Side-chain swaps in a minibinder against the YedYZ catalytic subunit

The surface covered by this binder consisted mainly of two exposed strands, one near the target's N terminus and one rich in threonine and valine, together with nearby loops and helices. The target was the molybdopterin-dependent catalytic subunit of the DMSO/TMAO reductase YedYZ from Actinomycetes, or possibly one domain of it. All structures and changes in binding described here were computed, not measured.

Target sequence: MKLNTSVTHRLSALGIAFAACVTLSGAAQAPAAANNAVAGATVASGRDVGERVTLLVDGAVNQPGQLSVADLARLPRQRVTVTFQSGSGSQTHTYTGPLLVDVLDKVQPRFDPAVKNDKLRHVVTATGSDGYRAAVAWGEIDADFEAKSVLVALTEDGRPAADGRPRLVVPGDLHGGRYVSGLVQLHLDAAGD

Starting binder: MDEELEEIYEEIAREFPGSIGSFFLERGGEYVFHFNPNDEEEARRLKRELDRKIEEYLRRRAQ

Folding the sequences together gives this model.
Amino acid sequence: MKLNTSVTHRLSALGIAFAACVTLSGAAQAPAAANNAVAGATVASGRDVGERVTLLVDGAVNQPGQLSVADLARLPRQRVTVTFQSGSGSQTHTYTGPLLVDVLDKVQPRFDPAVKNDKLRHVVTATGSDGYRAAVAWGEIDADFEAKSVLVALTEDGRPAADGRPRLVVPGDLHGGRYVSGLVQLHLDAAGD
Amino acid sequence: MDEELEEIYEEIAREFPGSIGSFFLERGGEYVFHFNPNDEEEARRLKRELDRKIEEYLRRRAQ
């Protein structure tokens, strides 16, 4: 017998924000998901690691290139609090950064319109600075399919990583093995190529 | 981001440390709580606690 171990609860942010505004019950900090507020980092200094650290985004895309952490910070910011299992037990962290799908959209994925659902044949390989890699299929992040909120996270618990590099965050995974640290490359390719 | 809802997620995650989960504001404008407790009995307890905390939150906002 299959056990039902999934619990999901959804609340409309619009309804909550309206109620909070009417009651004046506290900080009206129900910002829209597309709130483009700086994620606690100041990027105006020009000597910020965020301008020197880059992420290569390439493969089956029309505009491959190096995106700085500052470039990533200008994309719509998402905040996700996740719990996953690790060797030292359960880990709960809050991450902020752009959605993986938004990062890839910035470089214009190249899908073949002559192939039905060509995007579903594609996989994003994320590579860390130590050579560690993990894969995320396009169907996992596509809004018409699973729409998983995979992030290219710029902060963990309010702080950037020590090396200033992003981390892949894969909500819903049991273990943290796809949370690639020290991201240096995202490569989009058709499976089997 | 609603800090009170985020704290509710964190409280549940601490009360049910064997469960994975996530909390985020979806692009459709909904706050989403996801949990995957270890078994059906834990799922029922978690749901009851989550629902209770959310109902209390909504009650406070309505005042």

The 63-residue binder had two helices and two strands, and each strand paired with one of the target's through backbone hydrogen bonds. Every variant was made from the parent sequence, meaning the best design up to that point.

V32→Q, in the binder's second strand, was disfavored by the calculation. Valine had rested against target R10, whose long side chain offers a nonpolar surface below its charge. The variant gave no reliable pose, so its contacts were unknown, but glutamine may have suited both that surface and the strand less well.

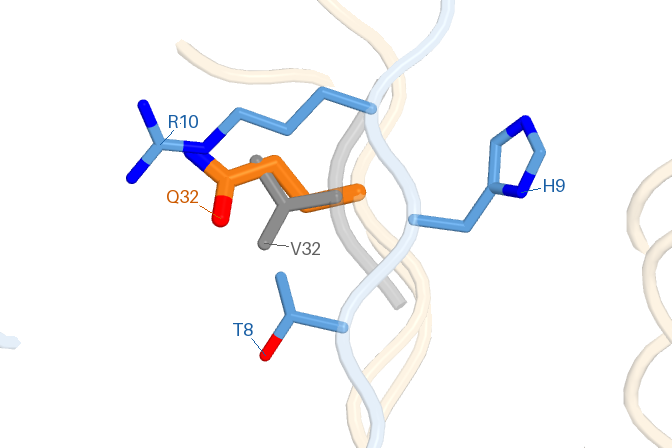
Binder V32→Q beside target T8, H9 and R10, with the old side chain in gray, the new one in orange and target residues in blue. Only one of the repeated predictions is pictured each time, with dashes for its possible hydrogen bonds; the text follows the consensus of the predictions, so the two can differ.

L25→F in the first strand and F35→M in the second together came out far behind in the prediction. Binder L25 had touched target A32, and the backbone of F35 had paired with target V7. The new complex could not be modelled with confidence, and the cost of adding one ring could not be separated from that of removing the other.

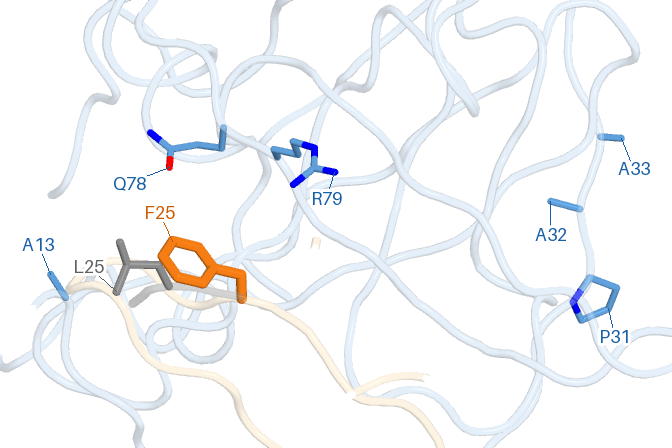
Binder L25→F with target A13, P31, A32, A33, Q78 and R79.

R27→N, in the loop between the binder's strands, was strongly disfavored. Arginine had formed a salt bridge with target D102, which the shorter, neutral asparagine could not reproduce. No dependable pose emerged, suggesting that this charge pair helped to position the loop.

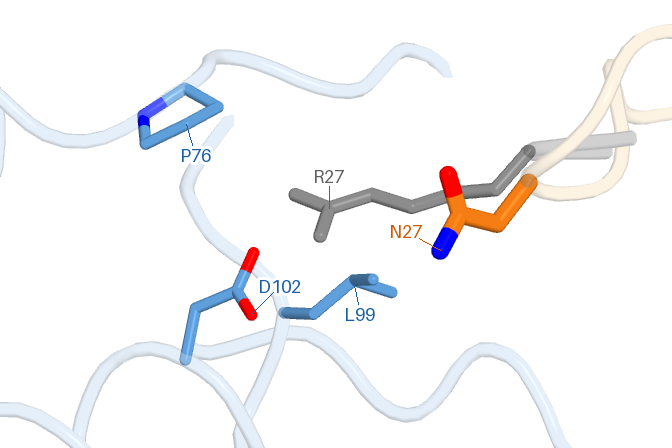
Binder R27→N with target P76, L99 and D102.

I20→V, in the loop before the first strand, and D51→S, in the second helix, came out level with the parent sequence. Valine kept isoleucine's contacts with target F84 and L174 and added T83, while serine gave up aspartate's hydrogen bond to target H9. Elsewhere, binder L58 met target L11, and binder G18 lost its bond to target Q85. These changes were either minor or offsetting, and neither swap was kept.

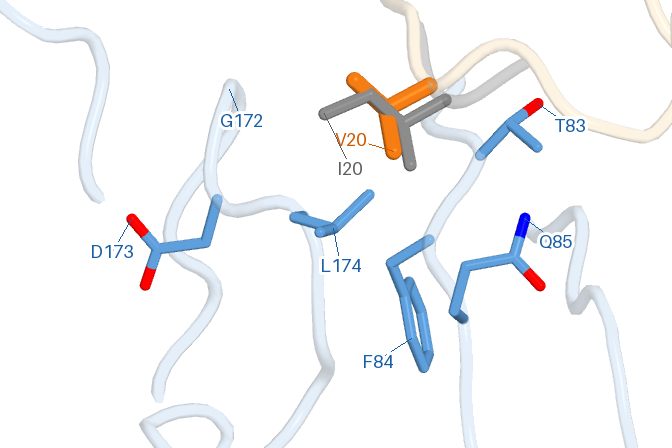
Binder I20→V with target T83, F84, Q85 and L174.

The calculation strongly disfavored A13→R in the binder's first helix combined with L58→F in its second. The alanine had only grazed target T83 and T92, and the leucine had only grazed target L11. Those light contacts did not explain why the variant lacked a convincing pose, although either larger side chain might have been hard to accommodate.

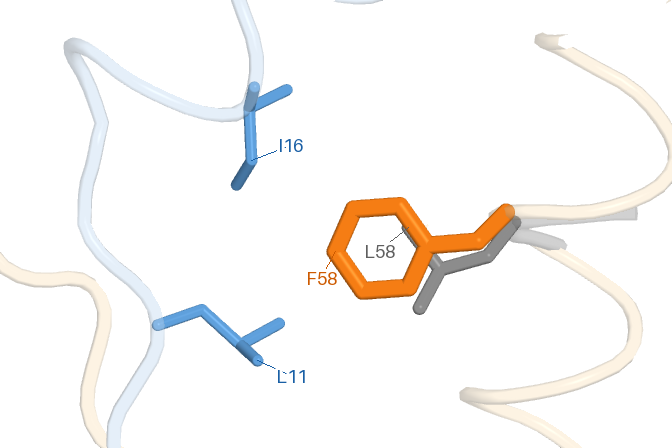
Binder L58→F with target L11 and I16.

S19→V, in the loop before the first strand, and F24→V, within that strand, came out ahead in the prediction. Binder V24 kept phenylalanine's contact with target V80 and also met P171, whereas position 19 stayed at the fringe of the interface. Binder N36 gained a contact with target L174, while binder G18 lost its bond to target Q85 and binder H34 its packing against target T8. A compact, strand-friendly valine may have fitted better at position 24, but neither swap was tested alone. Both entered the parent sequence.

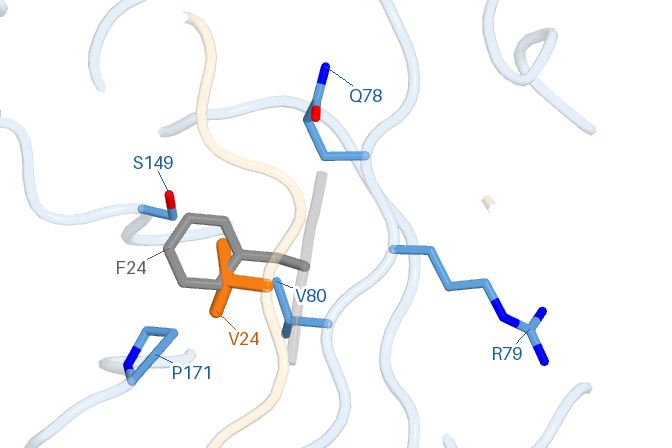
Binder F24→V with target Q78, R79, V80, S149 and P171.

H34→T in the second strand, with P37→I in the following loop, fell far behind this new parent sequence. Histidine had hydrogen-bonded to target T8, and proline had lain against target V7 with its backbone bonded to T5. The variant's placement was uncertain. Losing either the histidine's bond or the proline's rigidity could have been responsible.

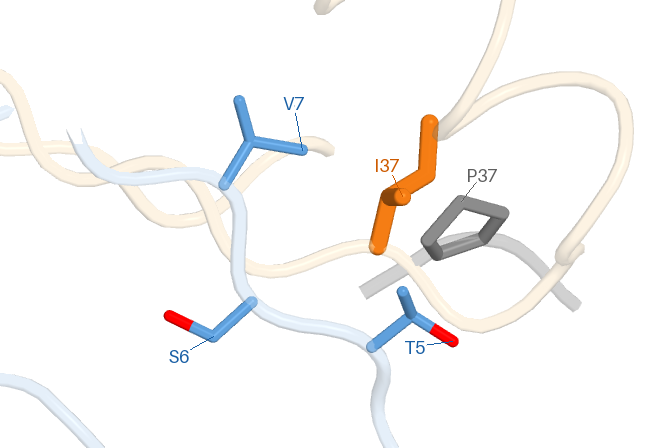
Binder P37→I with target T5, S6 and V7.

Y31→Q, in the second strand, was disfavored. The backbone pairing with target L11 survived, but the ring's contacts with target A13 and I16 disappeared, and binder Y57 also came away from I16. New contacts from binder E6 to target T94 and from binder F33 to target L11 apparently did not compensate. This nonpolar patch seemed to prefer a broad ring to a flexible amide.

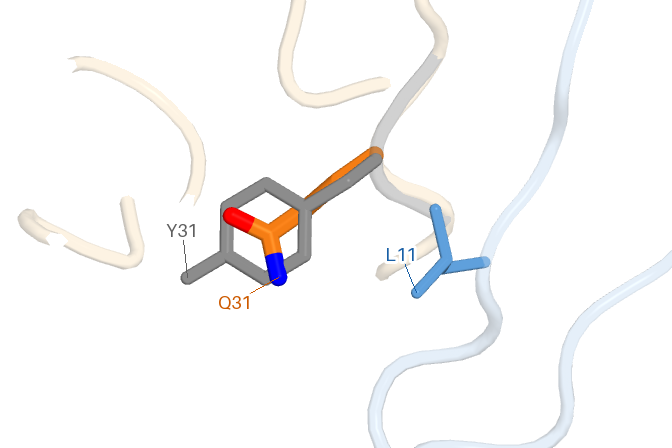
Binder Y31→Q with target L11, the old binder superimposed on the new pose.

M1→Y, at the binder's N terminus, left the prediction essentially unchanged and was not kept. Tyrosine lay against target R79 as methionine had, and binder E6 gained a hydrogen bond to target T94. Either side chain appeared adequate for covering the arginine.

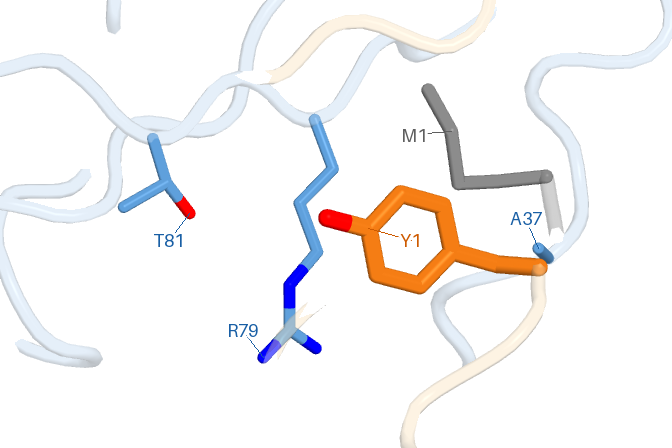
Binder M1→Y with target A37, R79 and T81.

V24→W, in the first strand, came out behind. Tryptophan still touched target V80 but lost P171, although binder L58 gained a contact with target L11. The original phenylalanine had also missed P171, which suggested that a small branched side chain settled into this spot better than a large ring.

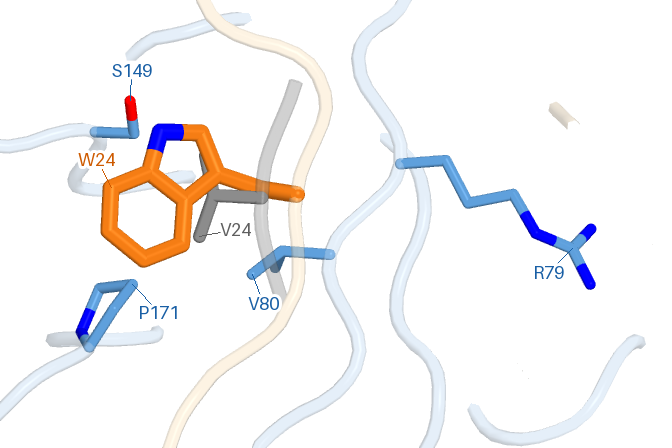
Binder V24→W with target R79, V80, S149 and P171.

S22→Y, on the same face of that strand, was favored by the calculation. Serine had contacted only target V82, while tyrosine kept that contact and extended to P171 and G172. Aromatic rings stack well on proline and on the exposed backbone of glycine, so the gain plausibly came from covering a loop that serine could not reach. Y22 was carried forward.

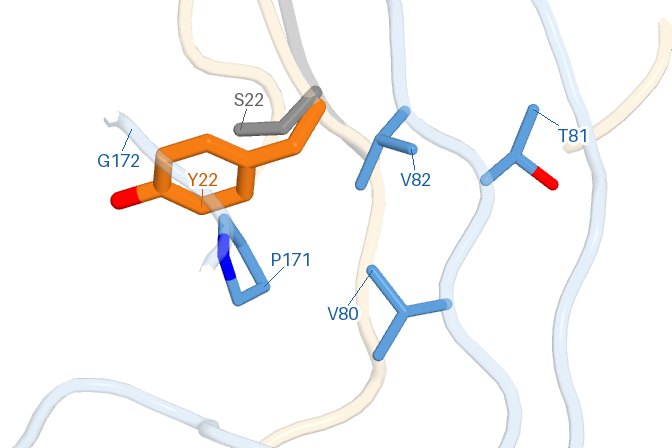
Binder S22→Y with target V80, T81, V82, P171 and G172.

L58→P, late in the second helix, came out about even and was not adopted. Leucine had only brushed target L11, and proline made no lasting contact. Proline usually disrupts a helix, but that may have mattered little so close to the end of the chain.

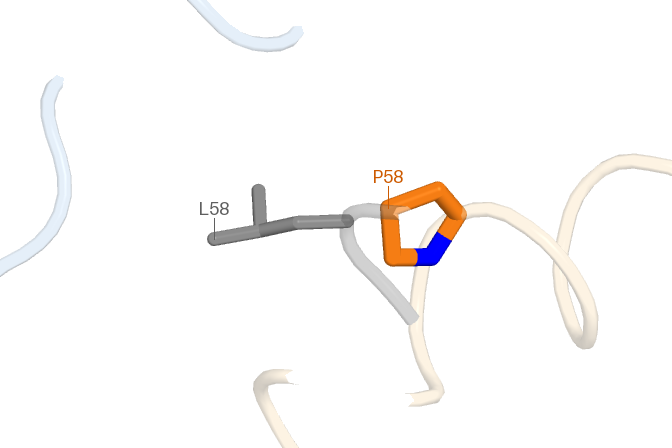
Binder L58→P, with the old binder superimposed on the new pose and no target residue near enough to draw.

E40→L, near the start of the second helix, was neither favored nor disfavored. Glutamate had been at the edge of contact with target T5, and leucine found no steady partner. The added hydrophobic surface seemingly had nothing to bury against, and E40 stayed.

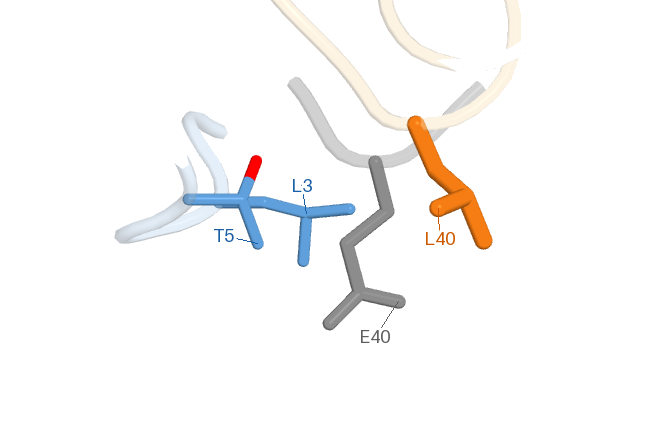
Binder E40→L with target L3 and T5.

I20→S, in the loop before the first strand, came out far ahead in the prediction. In the parent sequence, isoleucine had lain against target T83, F84, Q85 and L174. Serine still touched L174 and formed hydrogen bonds with its backbone and with Q85. The site had looked hydrophobic, but it offered polar partners that neither an isoleucine nor a valine side chain could satisfy, which probably accounted for the gain. S20 joined the parent sequence.

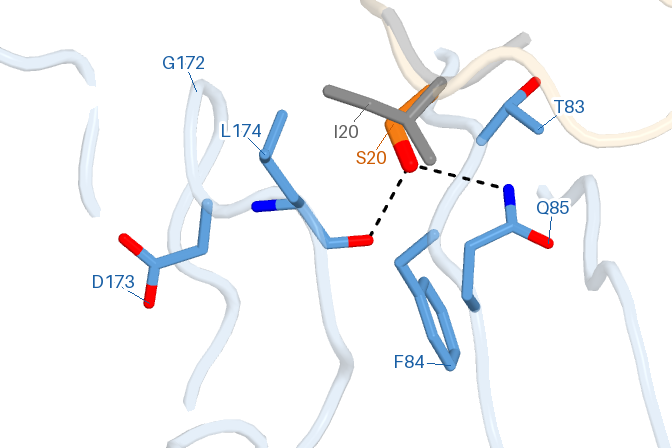
Binder I20→S with target T83, F84, Q85 and L174.

Y9→A in the first helix, with E26→D in the first strand, was disfavored. Tyrosine had covered target T81 and hydrogen-bonded to both the side chain and the backbone of T83, whereas alanine held no stable contact. Aspartate preserved the salt bridge to target R10. Elsewhere, binder R27 met target L99 and binder A43 left target T5. The missing tyrosine looked the likelier cause, though the swaps were not separated.

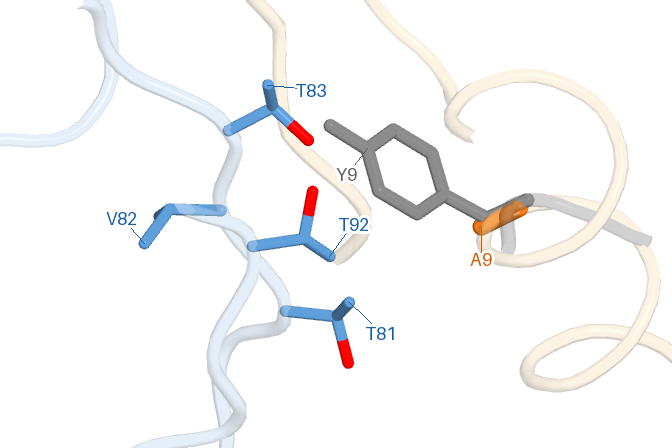
Binder Y9→A with target T81, V82, T83 and T92.

E26→W in the first strand and L46→F in the second helix came out far behind. Tryptophan traded the salt bridge with target R10 for a contact with target A147, and phenylalanine scarcely reached target V7, where leucine had fitted closely. Binder S20, K47 and R61 also lost interactions with target Q85, V7 and I16, respectively. Such scattered losses suggested a shift across the interface, which either swap might have caused.

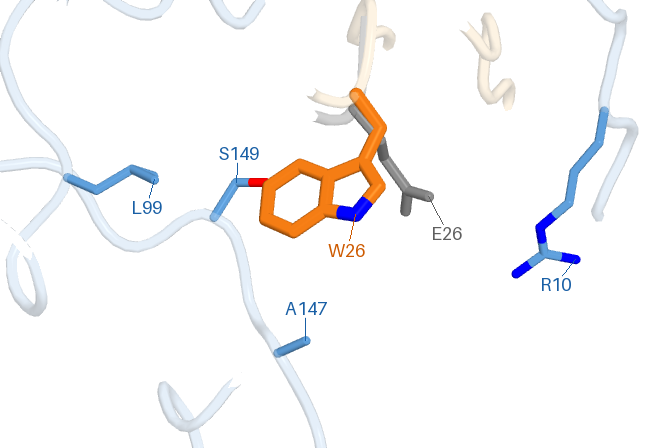
Binder E26→W with target R10, L99, A147 and S149.

L50→M, in the second helix, finished level with the parent sequence and was not kept. Methionine pressed against target V7 and H9, which leucine had only skimmed. However, binder F33 lost its packing against H9, and binder A43 and R61 came away from target T5 and I16. Contact appeared to have been redistributed with no net benefit.

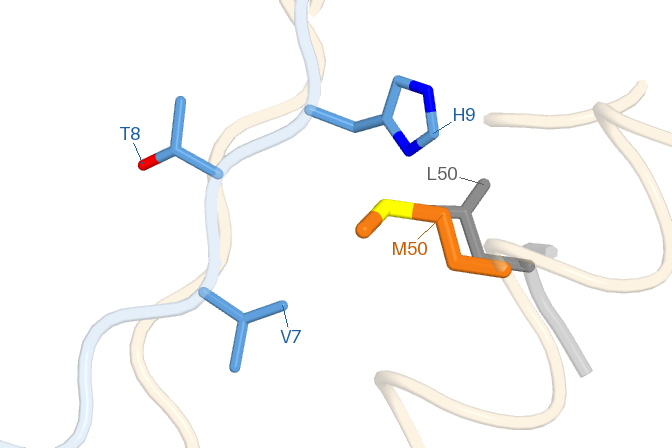
Binder L50→M with target V7, T8 and H9.

R61→Q, at the end of the second helix, made no clear difference to the prediction. Arginine had leaned on target I16, while glutamine lay loosely near target A19, A20 and T23, and binder A43 again left target T5. This end of the helix seemed to contribute little, and R61 remained.

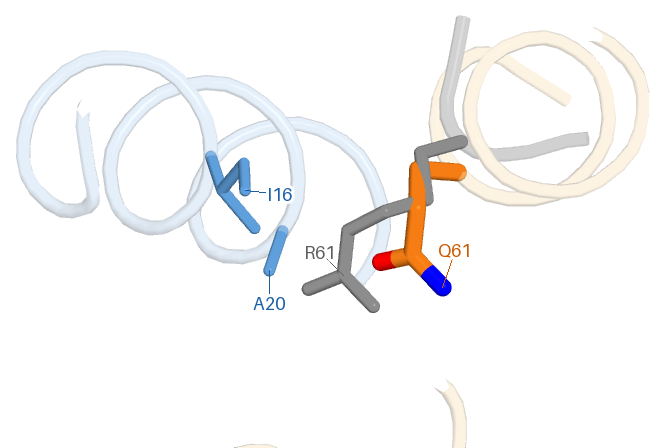
Binder R61→Q with target I16 and A20.

The best design overall carried S19→V, I20→S, S22→Y and F24→V. It came out far ahead of the starting binder in the prediction, and its interface was modelled with confidence.

Final binder: MDEELEEIYEEIAREFPGVSGYFVLERGGEYVFHFNPNDEEEARRLKRELDRKIEEYLRRRAQ

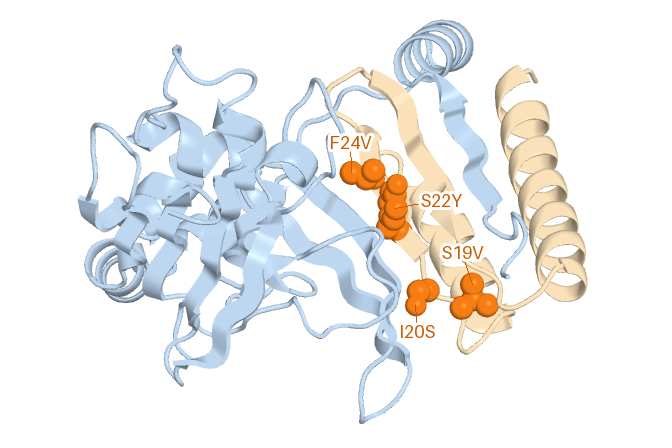
The whole final complex, with the target in pale blue, the binder in pale orange and the side chains that differ from the start as orange spheres.

The predictions favored a binder that paired with both target strands, through binder G21 and F23 against target T83 and T81, and through binder G29, Y31, F33 and F35 along target A13 to V7. On that framework, they preferred a small hydrogen-bonding side chain at binder position 20, facing target Q85 and L174, and an aromatic ring at 22, reaching target P171 and G172. At 24, beside target V80, they preferred compact valine to tryptophan.

They also favored keeping binder R27 opposite target D102, Y31 over target A13 and I16, and V32 against target R10, since an amide side chain was disfavored at each. Evidence from paired swaps, and therefore less certain, supported binder Y9 at target T81 and T83, an acid at binder position 26 for target R10, and leaving H34, F35 and P37 alone. Binder positions 1, 40, 50 and 61 each tolerated a swap without predicted benefit. The other changes to avoid were the paired increases in bulk at binder positions 13 and 58 and at 26 and 46, both of which the calculation strongly disfavored.